# Mutations in a minibinder against the fission yeast protein C757.05c

The target was peptidase M20 domain-containing protein C757.05c from Schizosaccharomyces pombe. Its site combined a helix and nearby loops, where acidic residues and lysines surrounded a small nonpolar patch.

Target sequence: GPLNFGYLSWGQHSILEQDSVQLISHQSLLPAGDNLISLHKSLVEIESLGGNEVNVSDFLKSYLESKGLTVELQRVSSNPTVRDNVYAYLGSQRNTKVVLTSHIDTVNPFLPYYIEGDKIHGRGSCDAKSSVAAQIFAMLELMSEGKVQEGDLSLLFVVGEEIDGIGMKTVANKLNADWEVAIFGEPTENKLGVGHKGNFRFDVYAHGKACHSGYPQEGFSAIEFLLRQCVKLMDTDLPKSKLLGPSTINIGTIEGGAAANILAAEAKAEVFIRVAEDIETIRDIAEDLFDTEHSEIKVIQYSPPQYLDYDIPGMDTVVLAYATDIPYLSDRKMKIYLFGPGSIREAHGPNEYVTFSQLFEGLNGYKRMVMYNLR

Starting minibinder, 89 residues: DKVEIEVEYNGRTFEYYFETPEKAIRFILMLLRRIAKRGAKEVTIEVTSEDPEALERLAEEIIEALEKLGYKSVEITVEGNKVTITAKE

A model of the two together, with the target as the first chain:
């Protein structure tokens, strides 16, 4: 009920003694100078375009240490600039049951922080500094409420998600921390992401032997071969996913030949498959059709579909159209969730924003997700 | 009509959905060949269908394919609209 905290920030003993919990919004349960909105503002005002994240990493280290957390900076690279992931936890236990994680880089260009009505504008205000701020305050509030202790919960903030994924890749290979549950922050309109399709894009190069079209027995048509194999691919029943829907095939371009009276010596197609399930088997199918004595494949993009956990009662779900850093950790035996404030539709554009209500709903969502998984 | 198939091998789990049993049969038979070629020592297939005849037909086809691929131990569990088949090298 209305008992949602009589406590000020961590390390203080005072309790709000006023009888009016309705006069204290969720954001005003914290001291005036240190709350969800002020943290979000600080993060958004620090420019952290991809490849230039050091200032936000240094800020987070200082901020989280001031809240009593142990903080490790994980060096991702030093050239051309220093880039550090931030890993924070209580006490000395680096392995925790749950980790809350988001990225701290933003896309180009930088956009200044300002508030207009119920909207908080700025580059990264939605993607993903809204999740960063909400995750931090979820942990701080749970600590203050006595609901998490050493070994329960950690925070992981990574560089480079929008450009190269190097931050989470370095975590996967070198951080050496174990978790049972990971909760990734991205704009999902505060709904549980259930998954996204994978991407398999490849070029096919077919080879023939040119000759006069009147004597086709003296050659081999690359175009005819390629067309027949593309039709076979399009006629293949790729599996559907109950959750993600069908795999789809797009022959995006096809070209070849020199003239109408000459069998084509060369042909090329560009193929894009949106993968619902089992990218390895789909690749095998493509290789059977196209990696032959008459053709070869050049793989351009190969990312498997991602399925996520969404088992938290009462939370709405969404199928996502965008990719995340999750695949770097998908081989681990753990639950993986995706959830965060705001809409991807606004996130990378010139008018990025998140609303106050989305931030606070996100905070409450993260607290709920953590407590569900600590049961 | 509709068929759901879950396959587990080499520590990985895959879930498939098909509009018809015929599409399911064609795909699963192709998939089992590839799984065997990948050296899987154990594979578990779970088939779910509201059509009992489709369920039985799929199970029979899967079992026959597994035996032809050299799996020597095939265990079957039937639970309502679901059949679980576990095959071991």
């Amino acid at each position: 009920g209305p008992l949602n905290f009589g406590y000020l920030s961590w390390g203080q003993h005072s309790i709000l003694e006023q009888d009016s919990v309705q006069l204290i919004s969720h954001q005003s349960l914290l001291p005036a100078g240190d709350n969800l909105i002020s943290l979000h503002k600080s993060l958004v005002e620090i420019e952290s375009l991809g490849g230039n994240e050091v200032n936000v990493s240094d800020f987070l280290k200082s901020y989280l240490e001031s809240k009593g957390l142990t903080v490790e900076l994980q060096r991702v690279s030093s050239n051309p600039t220093v880039r550090d992931n931030v890993y924070a936890y209580l006490g000395s236990q680096r392995n925790t049951k749950v980790v809350l994680t988001s990225h701290i880089d933003t896309v180009n260009p930088f956009l200044p922080y300002y508030i207009e009505g119920d909207k908080i504008h700025g580059r990264g205000s939605c993607d993903a500094k809204s999740s960063v701020a909400a995750q931090i305050f979820a942990m701080l509030e749970l600590m203050s409420e006595g609901k998490v202790q050493e070994g329960d919960l950690s925070l992981l903030f990574v560089v480079g998600e929008e450009i190269d994924g190097i931050g989470m890749k370095t975590v996967a290979n070198k951080l050496n921390a174990d978790w049972e549950v990971a909760i990734f922050g991205e704009p999902t309109e505060n709904k549980l992401g259930v998954g996204h399709k994978g991407n398999f894009r490849f070029d096919v190069y077919a080879h023939g032997k040119a000759c006069h079209s009147g004597y086709p027995q003296e050659g081999f048509s690359a175009i005819e071969f390629l067309l027949r194999q593309c039709v076979k691919l399009m006629d293949t029943d790729l599996p559907k996913s109950k959750l993600l829907g069908p795999s789809t095939i797009n022959i995006g371009t096809i070209e070849g030949g020199a003239a109408a009276n000459i069998l084509a010596a060369e042909a090329k197609a560009e193929v894009f498959i949106r993968v619902a399930e089992d990218i390895e088997t789909i690749r095998d199918i493509a290789e059977d059709l196209f990696d032959t004595e008459h053709s070869e494949i050049k793989v351009i993009q190969y990312s498997p579909p991602q399925y996520l956990d969404y088992d938290i009662p009462g939370m709405d779900t969404v199928v996502l159209a965008y990719a995340t850093d999750i695949p770097y950790l998908s081989d681990r035996k753990m639950k993986i969730y995706l959830f965060g404030p705001g809409s991807i539709r606004e996130a990378h554009g010139p008018n990025e924003y998140v609303t106050f209500s989305q931030l606070f709903e996100g905070l409450n969502g993260y607290k709920r997700m953590v407590m569900y998984n600590l049961r | 009509d509709k068929v759901e198939i879950e396959v587990e091998y080499n520590g990985r789990t895959f879930e498939y959905y098909f509009e018809t049993p015929e599409k399911a049969i064609r795909f699963i038979l192709m998939l089992l060949r590839r799984i065997a070629k990948r050296g899987a020592k154990e594979v578990t297939i779970e088939v779910t269908s509201e059509d009992p005849e489709a369920l039985e037909r799929l199970a029979e086809e899967i079992i026959e394919a597994l035996e032809k691929l050299g799996y020597k131990s095939v265990e079957i569990t039937v639970e309502g609209n679901k059949v679980t088949i576990t095959a071991k090298e």

Initially, the binder's second strand lay along a target loop, with a backbone hydrogen bond between binder Y17 and target K240. Its first helix covered target P239, T281 and I285 and formed salt bridges with D237, D284 and D288. All structures and outcomes described here were computed, and none was verified by measurement.

## Design 1: E15→R + M30→R + R33→E

In the starting binder, E15 on the second strand made a backbone hydrogen bond with target E277. On the first helix, M30 rested against target T281 and I285, while R33 had no steady partner. Under these mutations, predicted affinity went down slightly.

The binder could no longer be placed reliably, so no contact or single mutation could be blamed. The starting design was retained.

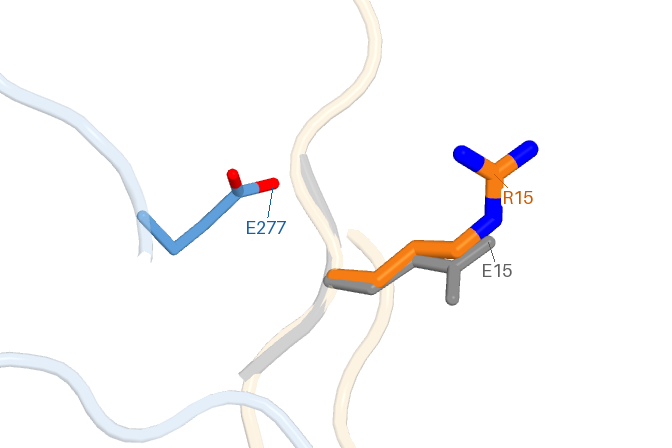
E15→R beside target E277, with the old side chain in gray, the new one in orange and the target in blue. Each close-up shows one of several predicted models, with close polar atoms joined by dashes; the text goes by what most predictions agree on, which may be fewer bonds.

## Design 2: M30→I

The methionine lying against target T281 and I285 was next changed alone. The mutation was predicted to destabilize binding and was dropped.

No dependable binding arrangement emerged. The shorter, β-branched isoleucine may have fitted the patch less readily than flexible methionine in this sequence background.

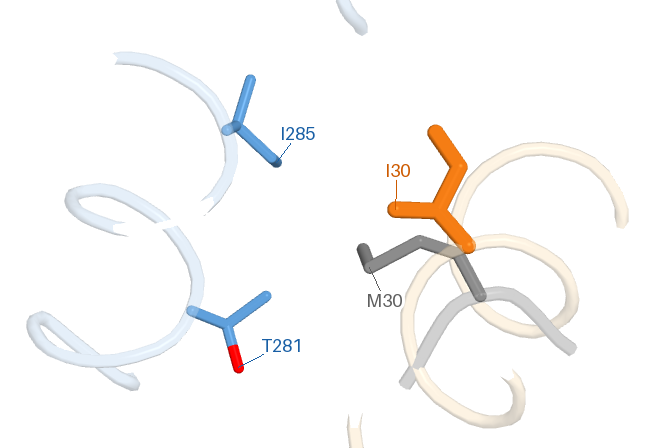
M30→I with target T281 and I285.

## Design 3: K2→E + L29→K + M30→I

The same replacement of M30 was combined with mutations at K2, near the N-terminus, and L29, on the first helix, neither of which had a steady target contact. In the model, the binder appeared slightly better at binding, and this became the best design so far.

I30 packed against target I285, while E2 and K29 found no lasting partners. Binder E15 lost its hydrogen bond to target E277, and binder K23 its salt bridge to D237. These contacts did not explain the gain, but the contrast with design 2 suggested that the effect of isoleucine depended on the surrounding sequence.

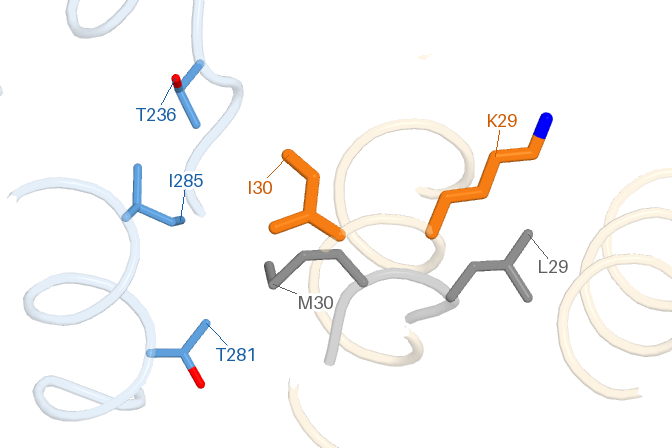
M30→I and L29→K with target T236, T281 and I285.

## Design 4: A54→E

A54 sat on the binder's second helix, away from the target. With glutamate there, computed affinity worsened, and alanine was kept.

E54 also made no contact. Elsewhere, binder F14 gained packing against target E277, but the backbone bond between binder Y17 and target K240 disappeared. That loss may have mattered, although its link to so distant a mutation was unclear.

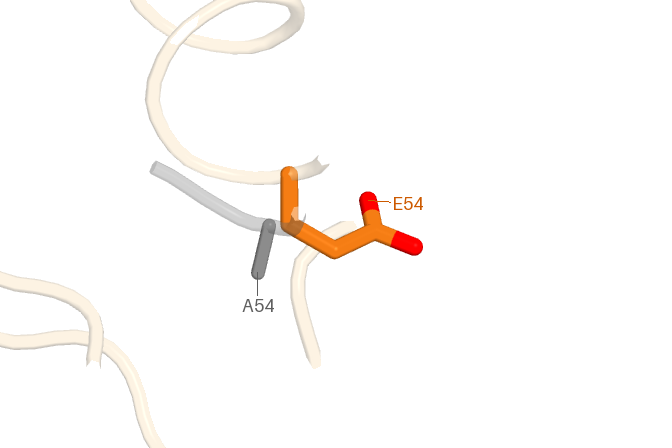
A54→E, with no target residue near enough to draw.

## Design 5: T84→I + T86→V

Both threonines lay on the binder's fifth strand, outside the interface. Predicted affinity held about steady, and the pair was not adopted.

Neither nonpolar replacement reached the target, which probably explained the indifference. Binder E2 gained a salt bridge to target K240, and binder Y17 met S241, without evident benefit.

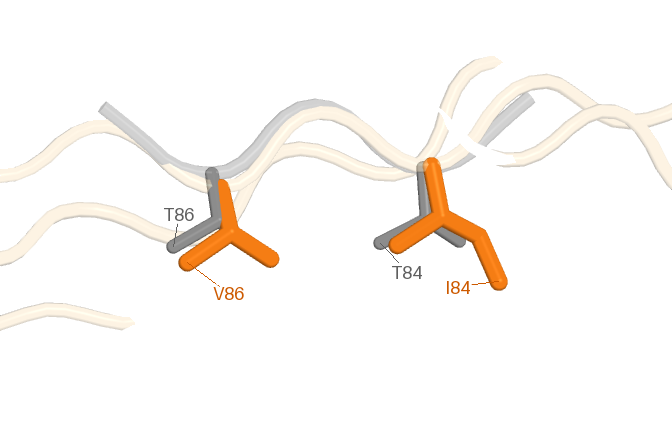
T84→I and T86→V, with no target residue within drawing range.

## Design 6: F14→R + E15→N + L31→Y

On the second strand, F14 lay against target D278 and E15 grazed E277; on the first helix, L31 touched target T281. The combination was predicted to be strongly destabilizing for binding and was discarded.

The model found no convincing placement for this binder. Losing an aromatic contact or crowding T281 with tyrosine could have contributed, but the mutations were not separated.

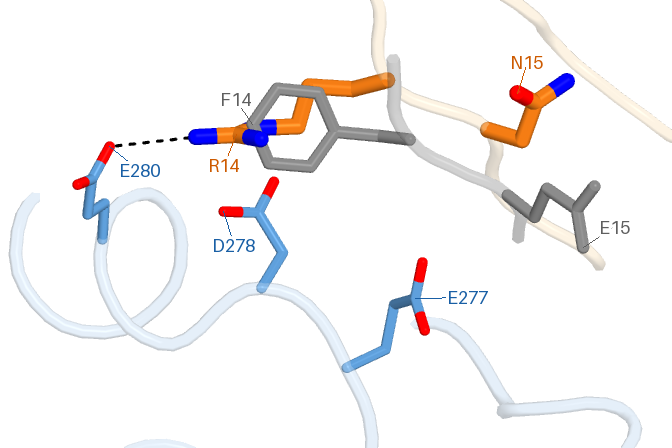
F14→R and E15→N with target E277, D278 and E280.

## Design 7: E6→T + R26→Y

E6, on the first strand, had no regular target partner, whereas R26, on the first helix, formed a salt bridge with target D237. In the model, these mutations left the binder far better at binding, making this the best design so far.

The binder shifted on the target. Y26 packed against target T236, I285 and L289 and hydrogen-bonded to D288, while T6 stayed out of contact. Binder F18 settled against target D237 and L238, and binder E2 paired with K240. In exchange, binder R12, F14 and L31 released target E280, D278 and T281, respectively.

Tyrosine was the likelier source of the gain, since its ring could cover nonpolar surface while its hydroxyl bonded to a bordering carboxylate. It was not tested alone, however.

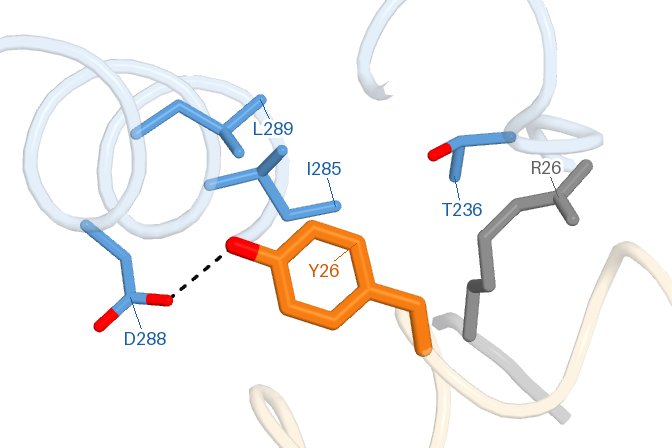
R26→Y with target T236, I285, D288 and L289, with the old binder superimposed on the new pose.

## Design 8: T44→I

T44, on the third strand, did not engage the target. Modelled affinity was essentially maintained, and threonine stayed.

I44 was likewise remote, consistent with the neutral result. Added packing of binder E19 against target K240 and binder Y26 against K232 brought no clear advantage.

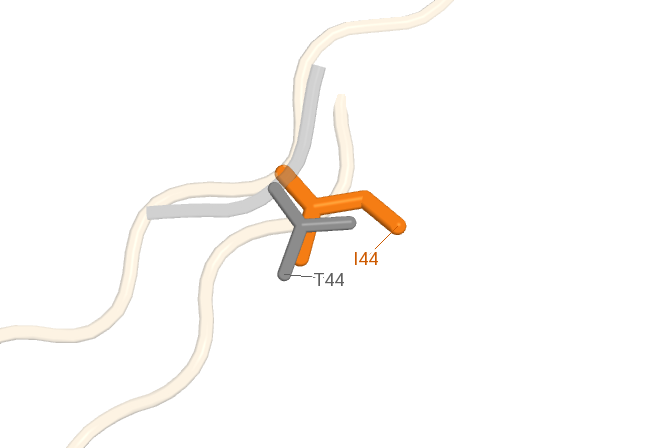
T44→I, with no target residue close enough to show.

## Design 9: R34→H

R34, on the first helix, formed salt bridges with target D278, E280 and D284, packed against E280 and T281, and hydrogen-bonded to T281. With histidine in its place, predicted affinity fell sharply, so arginine was retained.

The binder's position became uncertain. Histidine is shorter and mostly uncharged at neutral pH, and it probably could not span the acidic cluster as arginine had.

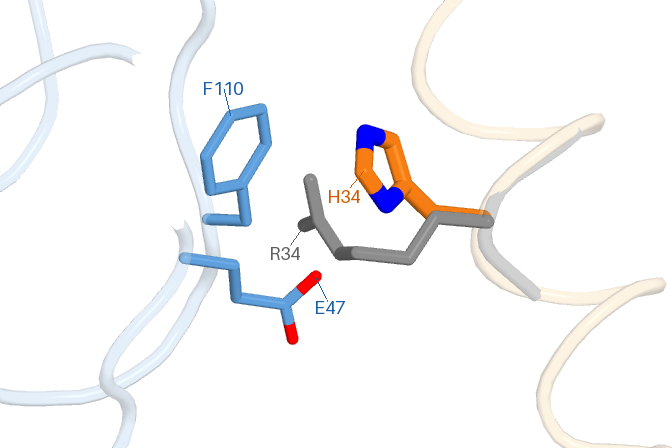
R34→H with target E47 and F110, with the old binder superimposed on the new pose.

## Design 10: A54→E

A54, still clear of the target on the second helix, was mutated again, now in the background of design 7. The change was predicted to be neutral for binding and was not kept.

E54 remained outside the interface. Binder E4 gained a salt bridge to target K242 as binder Y17 lost its contacts with that lysine; binder Y26 reached target K232, and binder E2 parted from K240. The difference from design 4 suggested a dependence on background, with no direct contact to explain it.

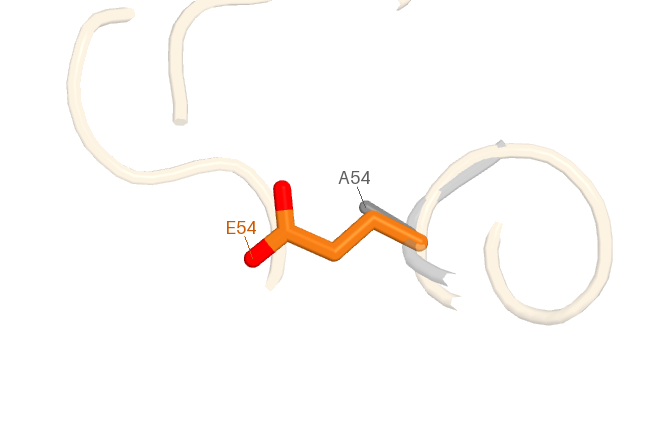
A54→E, with no target residue in drawing range.

## Design 11: F14→Y

Since the shift in design 7, F14 on the second strand had lacked a steady target contact. In the model, tyrosine left the binder no better or worse at binding, and it was not carried forward.

Y14 found no partner either, so its hydroxyl presumably had little to offer. Binder D1 replaced E2 in pairing with target K240, and binder Y26 touched K232.

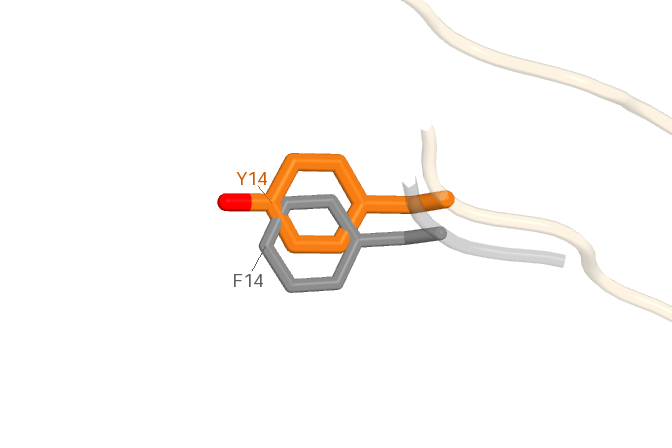
F14→Y, with no target residue near enough to appear.

## Design 12: E15→T + A24→S + K37→Y

E15 on the second strand and K37 on the first helix had no persistent contacts, while A24, on the same helix, only brushed target D237. Computed affinity improved slightly, and this became the best design so far.

S24 still just skimmed D237, T15 and Y37 stayed unengaged, and binder Y17 lost a hydrogen bond to target K242. The contacts did not account for the gain, and no single mutation could be credited.

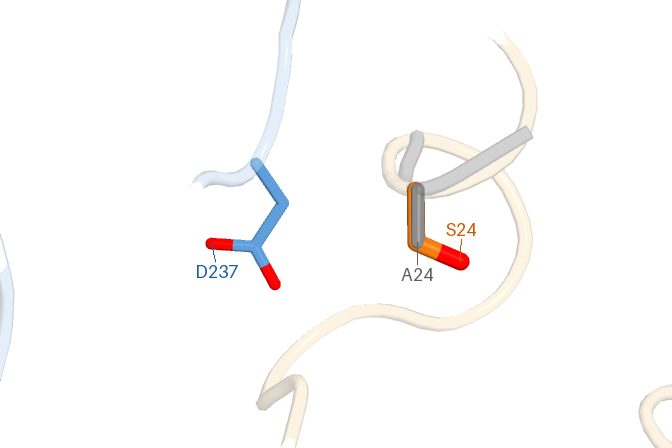
A24→S beside target D237.

## Design 13: E2→Y + Y16→R

Near the N-terminus, E2 packed against target K240 and formed a salt bridge with it. Y16, on the second strand, lay against target P239, E277 and D278 and hydrogen-bonded to D278. Under these mutations, predicted affinity was little changed, and design 12 was retained.

R16 kept the same packing partners and formed salt bridges with E277 and D278. Y2 had no steady contact, but binder D1 took over the bridge to K240. Elsewhere, modest gains and losses were mixed. Arginine's long, charged side chain plausibly substituted for tyrosine at this acidic edge.

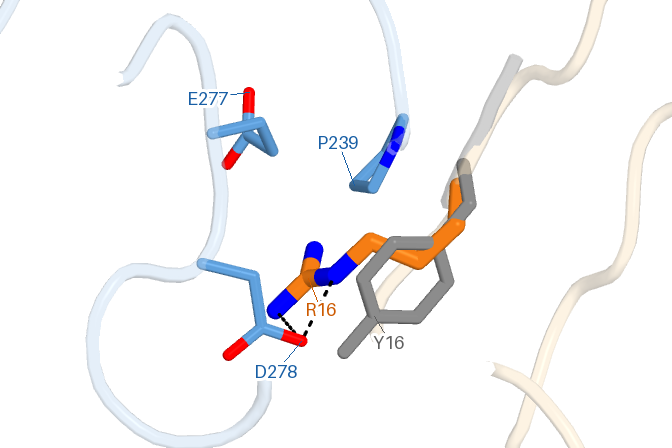
Y16→R with target P239, E277 and D278.

## Design 14: F18→W + Y26→L

F18, on the second strand, rested against target D237, L238 and P239. Y26, on the first helix, covered target T236, I285 and L289 and bonded to D288. The pair was predicted to destabilize binding and was rejected.

W18 preserved the packing and added a hydrogen bond to the D237 backbone, but L26 scarcely reached T236. Binder E19 and T20 lost their backbone bonds to target D237, and E19 its salt bridge to K240. Removal of the tyrosine, disturbance of the adjacent loop by the bulkier tryptophan, or both could have been responsible.

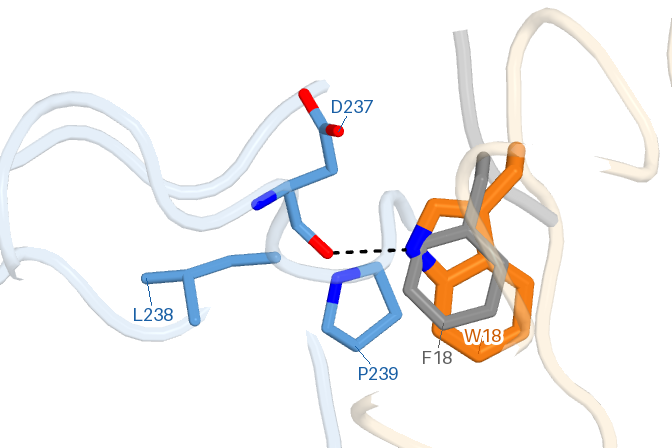
F18→W with target D237, L238 and P239.

## The resulting design and what the predictions favored

Design 12 was the best overall and was predicted to bind far better than the start, through a confidently modelled interface. It carried K2→E + E6→T + E15→T + A24→S + R26→Y + L29→K + M30→I + K37→Y.

Final sequence: DEVEITVEYNGRTFTYYFETPEKSIYFIKILLRRIAYRGAKEVTIEVTSEDPEALERLAEEIIEALEKLGYKSVEITVEGNKVTITAKE

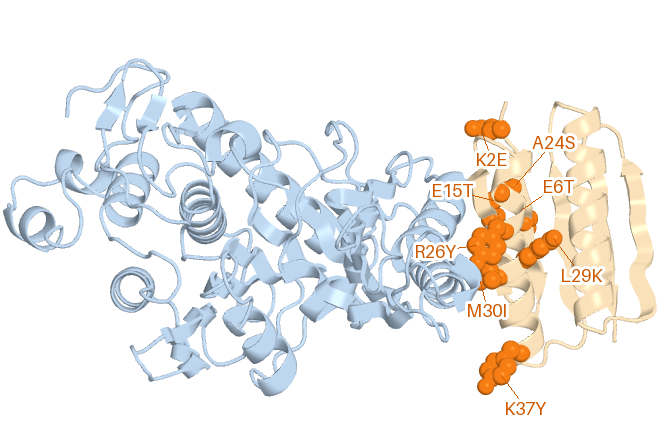
The final complex, with the target in pale blue, the binder in pale orange and side chains differing from the start as orange spheres.

The predictions favored a binder that followed the target's D237–K242 loop closely, with backbone hydrogen bonds from Y17, E19, T20 and K23, aromatic packing from F18, and acidic side chains near target K240. Binder position 16 appeared to accept tyrosine or arginine, each combining packing with a polar bond to target D278.

On the first helix, they favored Y26, F27 and I30 over the nonpolar patch around target I285, with the tyrosine also bonding to D288. Binder R33, R34 and R38 met the surrounding carboxylates, and the evidence for a long, positive side chain was clearest at position 34.

The predictions argued against histidine at 34 and against the combinations F14→R + E15→N + L31→Y and F18→W + Y26→L. Mutations confined to positions far from the site offered no gain, and the mixed results with M30→I and A54→E favored judging each substitution in the sequence that would carry it.